A helical minibinder against a MoaD/ThiS family protein

The starting design was a 75-residue minibinder that laid its first and third helices against a MoaD/ThiS family protein from a Chloroflexota bacterium. All structures and binding effects here were computed rather than measured, and could be mistaken.

Target sequence: MKITVELQGYLDQYAPGEDATFSYEVAGGATVGDVLERLEISEELAAAVIVGGEATDRERTLAEGDRLTLMPPLAGG

Starting binder sequence: SNEFRRKVRMRYELLAHIRRIVEEFRRRGAPEELLREIEELVEKGLENIEDRAAFRRYLRQIMRVLKRAREQAPQ

In silico complex, binder last:
């Protein structure tokens, strides 16, 4: 299934290309935690998880077309 | 370019945060050998701060050792 990933702040270093927002293919039934592991982002660096505009956590199961936003612990900017 | 300078600044901020995590893990009693390995890799990341490909290789190594350190930290 395909999702959209948005990496904010210094998390953009984990993007596969130049853009901090990208399409990402994952297995059906994948969780936010599964995405973090595949991108090799330590849980200490991803303090906020947003799916579909709602704050959530690593246990959230993703669906086709979901938008996943990952934010570092400190306020951006 | 401005975008290049911004990305380099973000790499510095990322490494600074990783150092804070190392100090927290040290305080919690994680194995010092793993923490020193992370610190050495951070220094290599700093030496390569403008080389995106090299920096990303060191970042991946840092994250793998950090995961091991977290797994071996008390609590």

On binder helix 1, Met10, Leu14, His17 and Ile21 covered a strip of the target running from Gly9 and Tyr10 to Glu44 and Leu45. On helix 3, Leu59 and Met63 rested against target Tyr14, and Arg56 hydrogen-bonded to the target backbone at Gln13 and Ala15. Further along, binder Arg64 formed a salt bridge with target Glu40, Lys67 with Glu37, and Arg70 with Glu43 and Glu44.

Once H17D was introduced, the predicted interaction strengthened, and this became the baseline. His17 had hydrogen-bonded to target Tyr10 and packed against Tyr10, Leu45 and Pro73. The shorter aspartate kept only the bond and packing with Tyr10, and its carboxylate may be a better partner for a tyrosine hydroxyl. Nearby, binder Glu13 settled against that tyrosine, and Lys7 left the backbone of target Glu18 to take over from Arg6 in pairing with target Asp12.

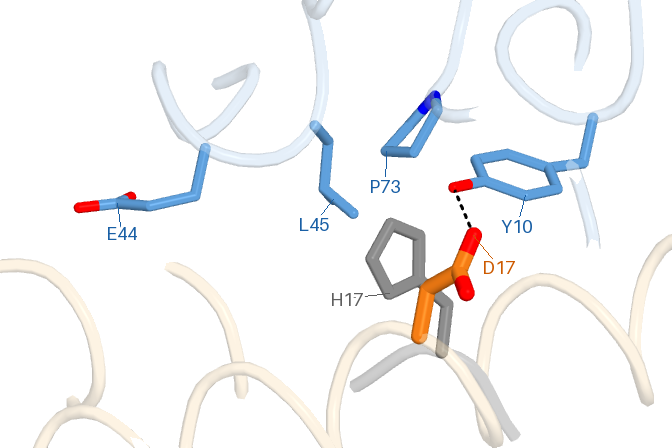
H17D beside target Tyr10, Glu44, Leu45 and Pro73, with the old side chain gray, the new one orange and target residues blue. In every panel, a dashed line is a polar contact in that particular model; the text counts only contacts that most of the models share.

Under D17S+L59I+R64Y, modelled binding was strongly disfavoured, and the baseline stood. Ser17 still bonded to target Tyr10 and Ile59 still met target Tyr14, but Tyr64 gave up the salt bridge to target Glu40, which passed to binder Arg60. Binder Met63 also came away from Tyr14. Disturbed packing along helix 3 is a plausible cause, though this step could not separate the edits.

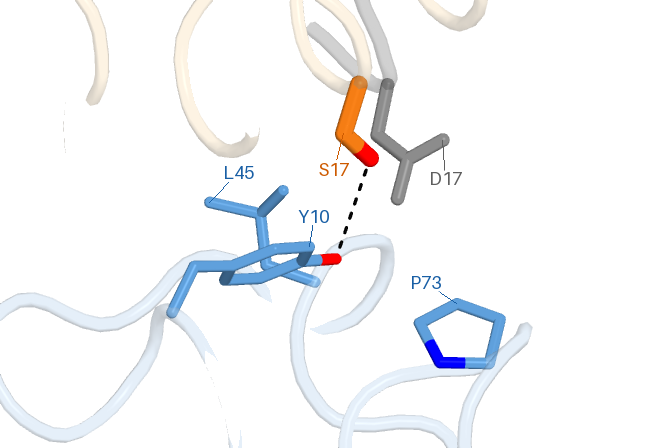
D17S with target Tyr10, Leu45 and Pro73.

Here is what K7Y+D17T+R56V did: it sharply lowered predicted affinity, and was dropped. The variant could not be placed reliably, so its contacts are unknown. Tyrosine lacks the charge that Lys7 offered target Asp12, and a valine side chain cannot donate Arg56's hydrogen bonds to the target backbone. Either loss, or the branched threonine beside target Tyr10, could have contributed.

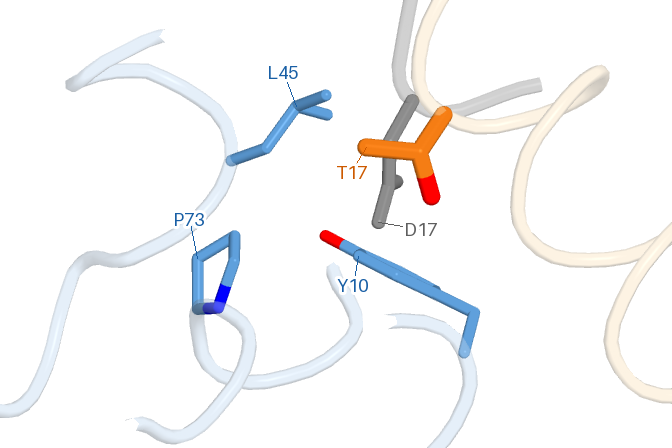
D17T with target Tyr10, Leu45 and Pro73.

In the model, R11Y+F55T+R64K appeared to leave the binder worse at binding, so it was set aside. Tyr11 only grazed target Gln13, as the arginine had, while Thr55 lost the phenylalanine's light touch there. Lys64 did not hold target Glu40 despite keeping the charge. Binder Leu59 also slipped off target Tyr14, perhaps because the ring at position 55, a turn away, had supported it.

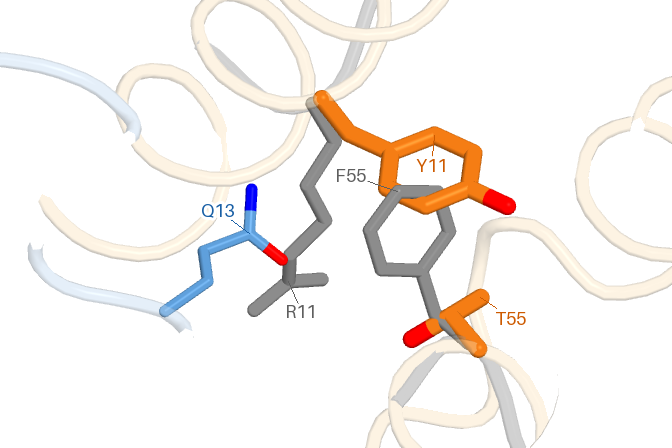
R11Y and F55T with target Gln13.

M10E+F25K+R56K was expected to weaken the complex, and was not kept. Met10 had covered target Gly9 and Tyr10. Glutamate stayed on Tyr10 and bonded to Gln13, but brought a negative charge close to target Asp12. Lys25 exchanged packing on target Glu44 for a salt bridge, and Lys56 held the target backbone at Gln13 but let go of Ala15. Repulsion and lost contacts may have outweighed the new polar pairings.

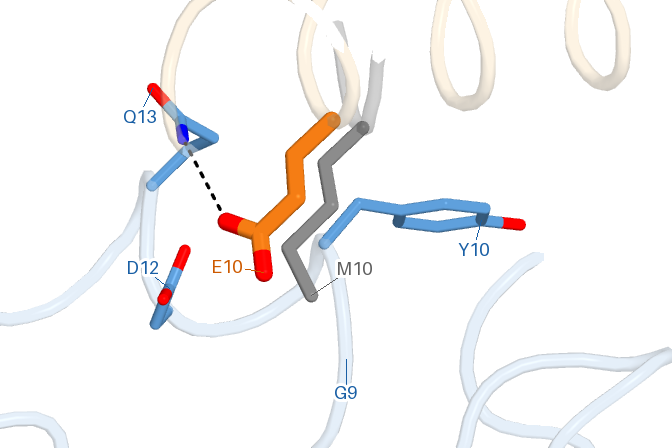
M10E with target Gly9, Tyr10, Asp12 and Gln13.

Once R64H+R70Y was introduced, the computed interaction weakened greatly, and the baseline stayed. No dependable pose emerged. Arg64 had paired with target Glu40, while Arg70 had bridged to target Glu43 and Glu44 and hydrogen-bonded to Ser42. Largely neutral rings would probably be poor substitutes opposite so acidic a surface.

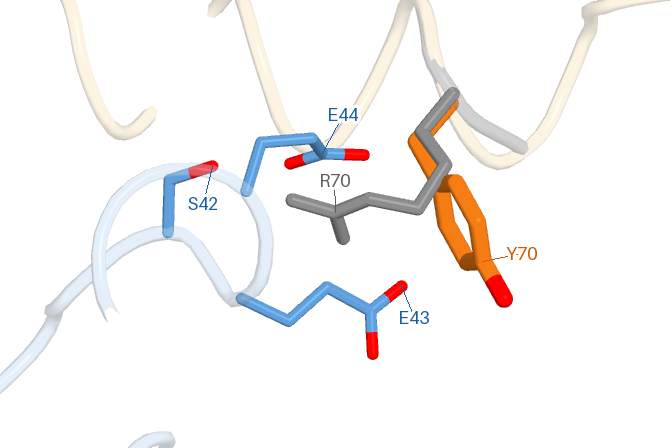
R70Y, with the variant laid onto the earlier design's pose, beside target Ser42, Glu43 and Glu44.

Under K67P, binding was predicted to be disfavoured, and the edit was discarded. The salt bridge from Lys67 to target Glu37 disappeared with nothing in its place, and binder Arg70 lost its bond to target Ser42. The cost could reflect the missing charge, proline's tendency to distort a helix, or both.

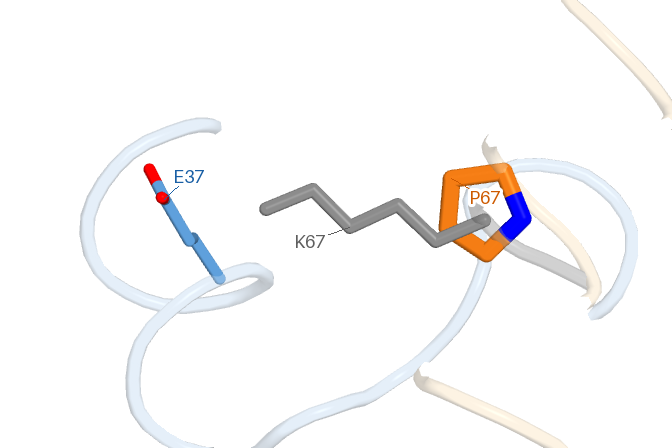
K67P with target Glu37.

What L14F+L66I+R70K did was cut predicted affinity severely, leaving the baseline in place. The binding geometry became uncertain. Leu14 had been nestled among target Tyr10, Gln13 and Leu45, where a phenyl ring may be too bulky, whereas Leu66 had only brushed target Ser42. Lys70 kept the charge but lacked arginine's broad guanidinium group, which is suited to engaging neighbouring carboxylates.

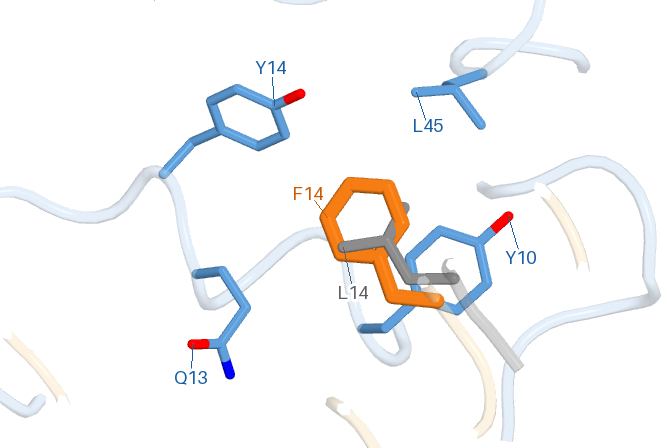
L14F with target Tyr10, Gln13, Tyr14 and Leu45.

In the model, D17I+R20L appeared to make the design a far poorer binder, and it went no further. Again there was no trustworthy pose to inspect. Arg20 had made no lasting contact with the target, so suspicion falls on Ile17, whose side chain cannot hydrogen-bond to target Tyr10, although the leucine was not tested separately.

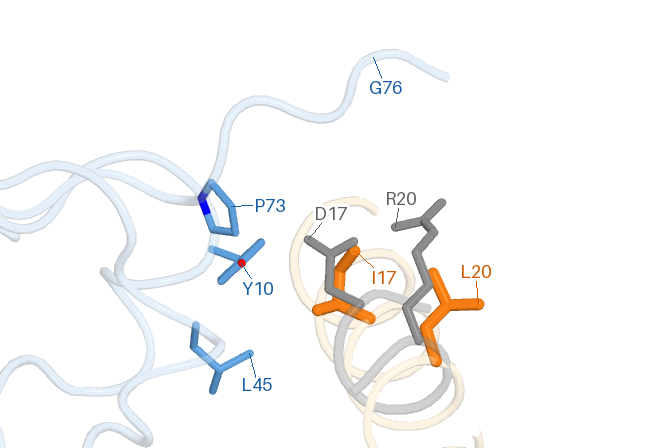
D17I and R20L with target Tyr10, Leu45, Pro73 and Gly76.

F25R+F55W was expected to loosen the complex, and was passed over. Locally both edits looked attractive: Arg25 replaced packing on target Glu44 with a salt bridge, and Trp55 turned a glancing contact with target Gln13 into a hydrogen bond. But binder Arg70 lost its hold on target Ser42 and Glu43. Another arginine near Glu44 may have unsettled the one already working there.

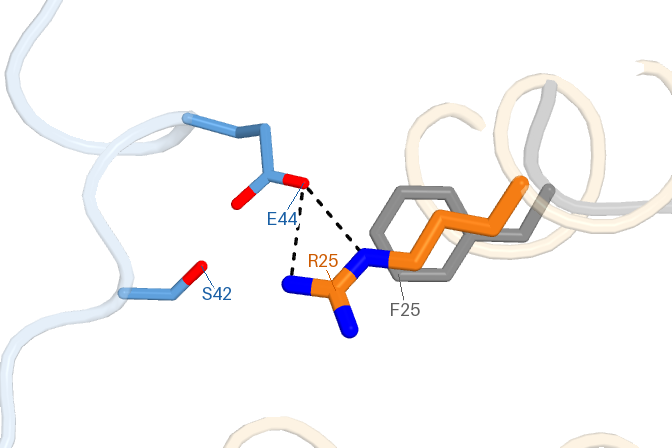
F25R with target Ser42 and Glu44.

Once D17S was introduced alone, the predicted interaction persisted about unaltered, so Asp17 stayed. Serine kept the hydrogen bond and packing with target Tyr10; binder Glu13 left that ring, while Ile18 gained contact with target Leu45. A small hydrogen-bonding side chain therefore seemed sufficient even without a charge. This also suggests that the large loss with D17S+L59I+R64Y involved the helix 3 edits.

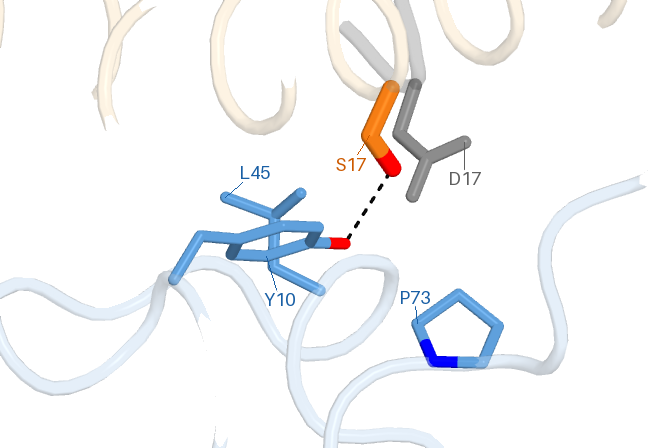
D17S with target Tyr10, Leu45 and Pro73.

Under F25H, modelled binding was essentially unaffected, and Phe25 remained. Histidine hydrogen-bonded to target Glu44 where phenylalanine had packed against it, apparently an even trade.

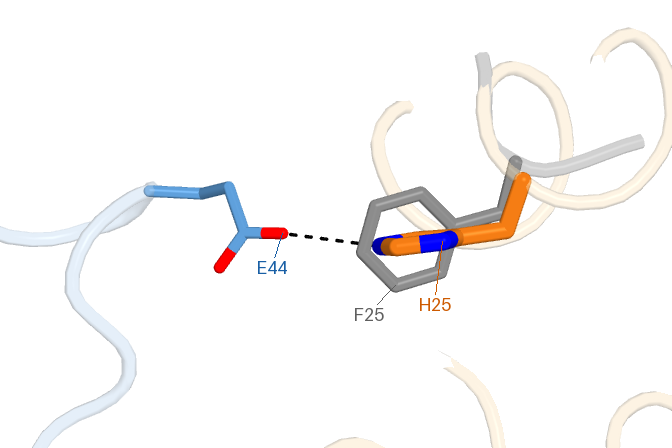
F25H with target Glu44.

Here is what R11S+D17W did: it lowered computed affinity steeply, and was rejected. The variant found no reliable placement. Arg11 had scarcely reached target Gln13, making the tryptophan the likelier cause, since it put a very large ring where small polar residues had served beside target Tyr10.

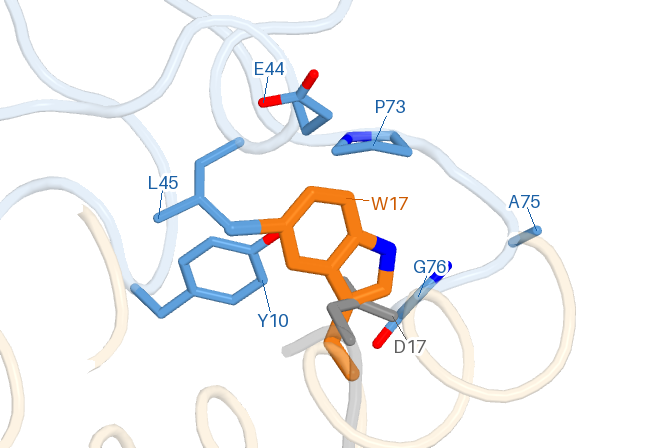
D17W with target Tyr10, Glu44, Leu45, Pro73, Ala75 and Gly76.

In the model, R20K+M63P appeared to leave the binder far better at binding, and both edits joined the baseline. Position 20 had no steady target contact before or after. Met63 had lain against target Tyr14, Ser42 and Leu45, whereas Pro63 sat against Glu40. Binder Leu14 now reached Tyr14, Arg60 replaced Arg64 as the partner of Glu40, and Arg70 lost its bond to Ser42, so neither lost polar contact seemed essential. Proline usually costs a helix stability, but here a shorter side chain or a bend may have let the helices seat differently. The contacts do not fully explain so large a gain, and neither edit was tried alone.

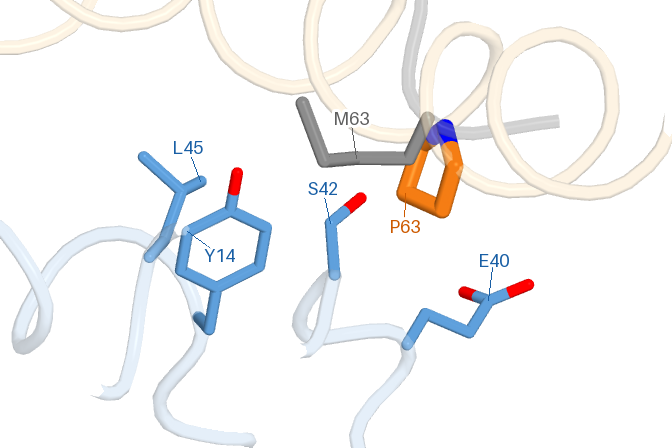
M63P with target Tyr14, Glu40, Ser42 and Leu45.

R11H+L14I+R60F was expected to weaken this new complex, and was not carried forward. His11 hydrogen-bonded to target Gln13 where arginine had packed, while Ile14 lost Gln13 but kept target Tyr10, Tyr14 and Leu45. Phe60 lay against target Gln13 and Tyr14, sacrificing Arg60's salt bridge to Glu40 and its bonds to the backbone of Tyr14 and Ala15. Binder Phe55 also left Gln13, and Arg56 released Ala15. The added aromatic packing apparently did not repay these losses.

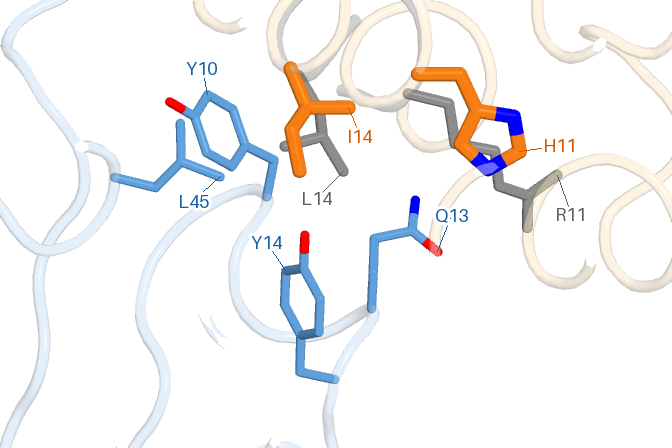
L14I and R11H with target Tyr10, Gln13, Tyr14 and Leu45.

Once V42I was introduced, the computed interaction stayed much the same, and valine was retained. This position lay on binder helix 2, and neither of these similar side chains engaged the target.

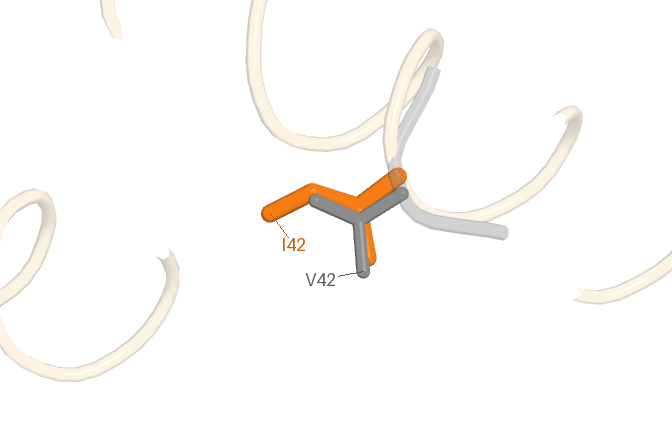
V42I, with no target residue close enough to be drawn.

Under E24R, predicted binding was about unchanged, and the baseline held. Glu24 on helix 1 had made no steady target contact, and arginine only skimmed target Glu44, probably too lightly for the charge reversal to matter.

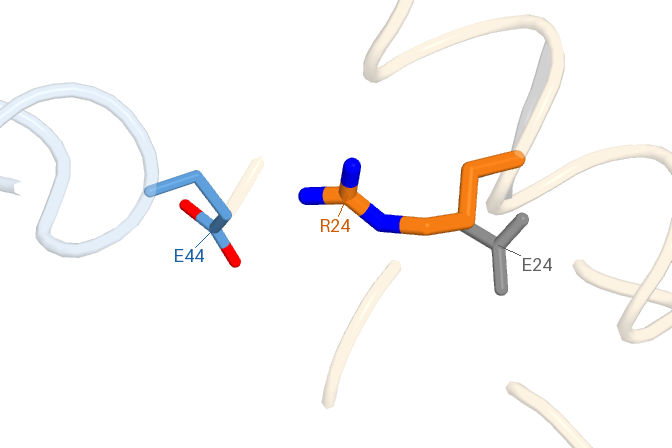
E24R with target Glu44.

What A53K+V65L+P74R did was raise predicted affinity, and the edits were adopted. Positions 53 and 65 on helix 3 and position 74 in the terminal loop made no steady target contact before or after, so direct contacts do not explain the gain. Added positive charge might suit the acidic target, and leucine favours a helix more than valine does, but both ideas are conjecture.

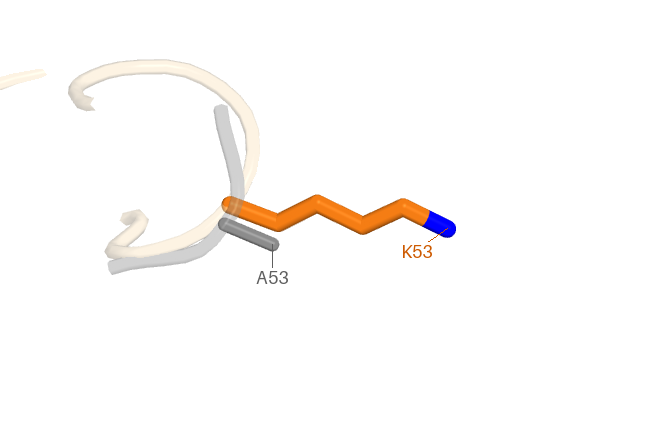
A53K, with no target residue close enough to be drawn.

The best design overall thus carried H17D+R20K+A53K+M63P+V65L+P74R. It was predicted to bind far better than the start, with a confidently modelled interface.

Final binder sequence: SNEFRRKVRMRYELLADIRKIVEEFRRRGAPEELLREIEELVEKGLENIEDRKAFRRYLRQIPRLLKRAREQARQ

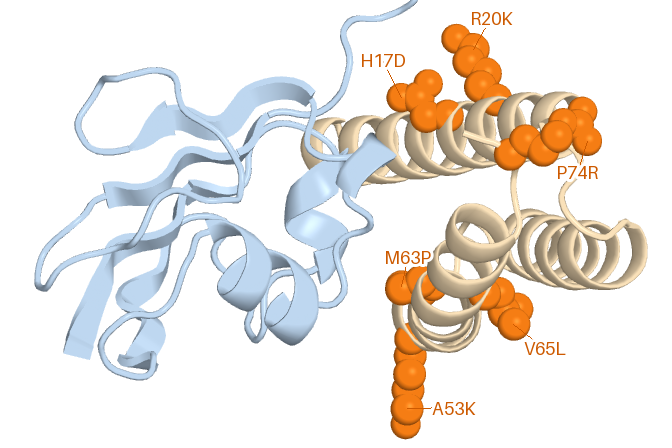
The whole final complex, with the target pale blue, the binder pale orange and side chains that differ from the start as orange spheres.

Against this target, the predictions favour a hydrophobic stripe on binder helix 1, made of Met10, Leu14, Ile18 and Ile21, over target Tyr10, Tyr14 and Leu45, with binder Phe55 and Leu59 covering Gln13 and Tyr14 from helix 3. At binder position 17 they favour a small hydrogen-bonding partner for Tyr10, either aspartate or serine, and at 25 they accept phenylalanine or histidine. Around that core they favour basic binder residues: Lys7 for target Asp12, Arg56 for the backbone at Gln13 and Ala15, Lys67 for Glu37, and Arg70 for Glu43 and Glu44. Proline was favoured at 63, in company with Lys20, but disfavoured at 67.

The other cautions come from combined edits and are less certain. The predictions argue against branched or bulky residues at binder position 17, an acid at 10 beside target Asp12, and replacing Leu14, Arg56 or Arg70. They also give little reason to add a salt bridge or hydrogen bond when established contacts are lost in exchange.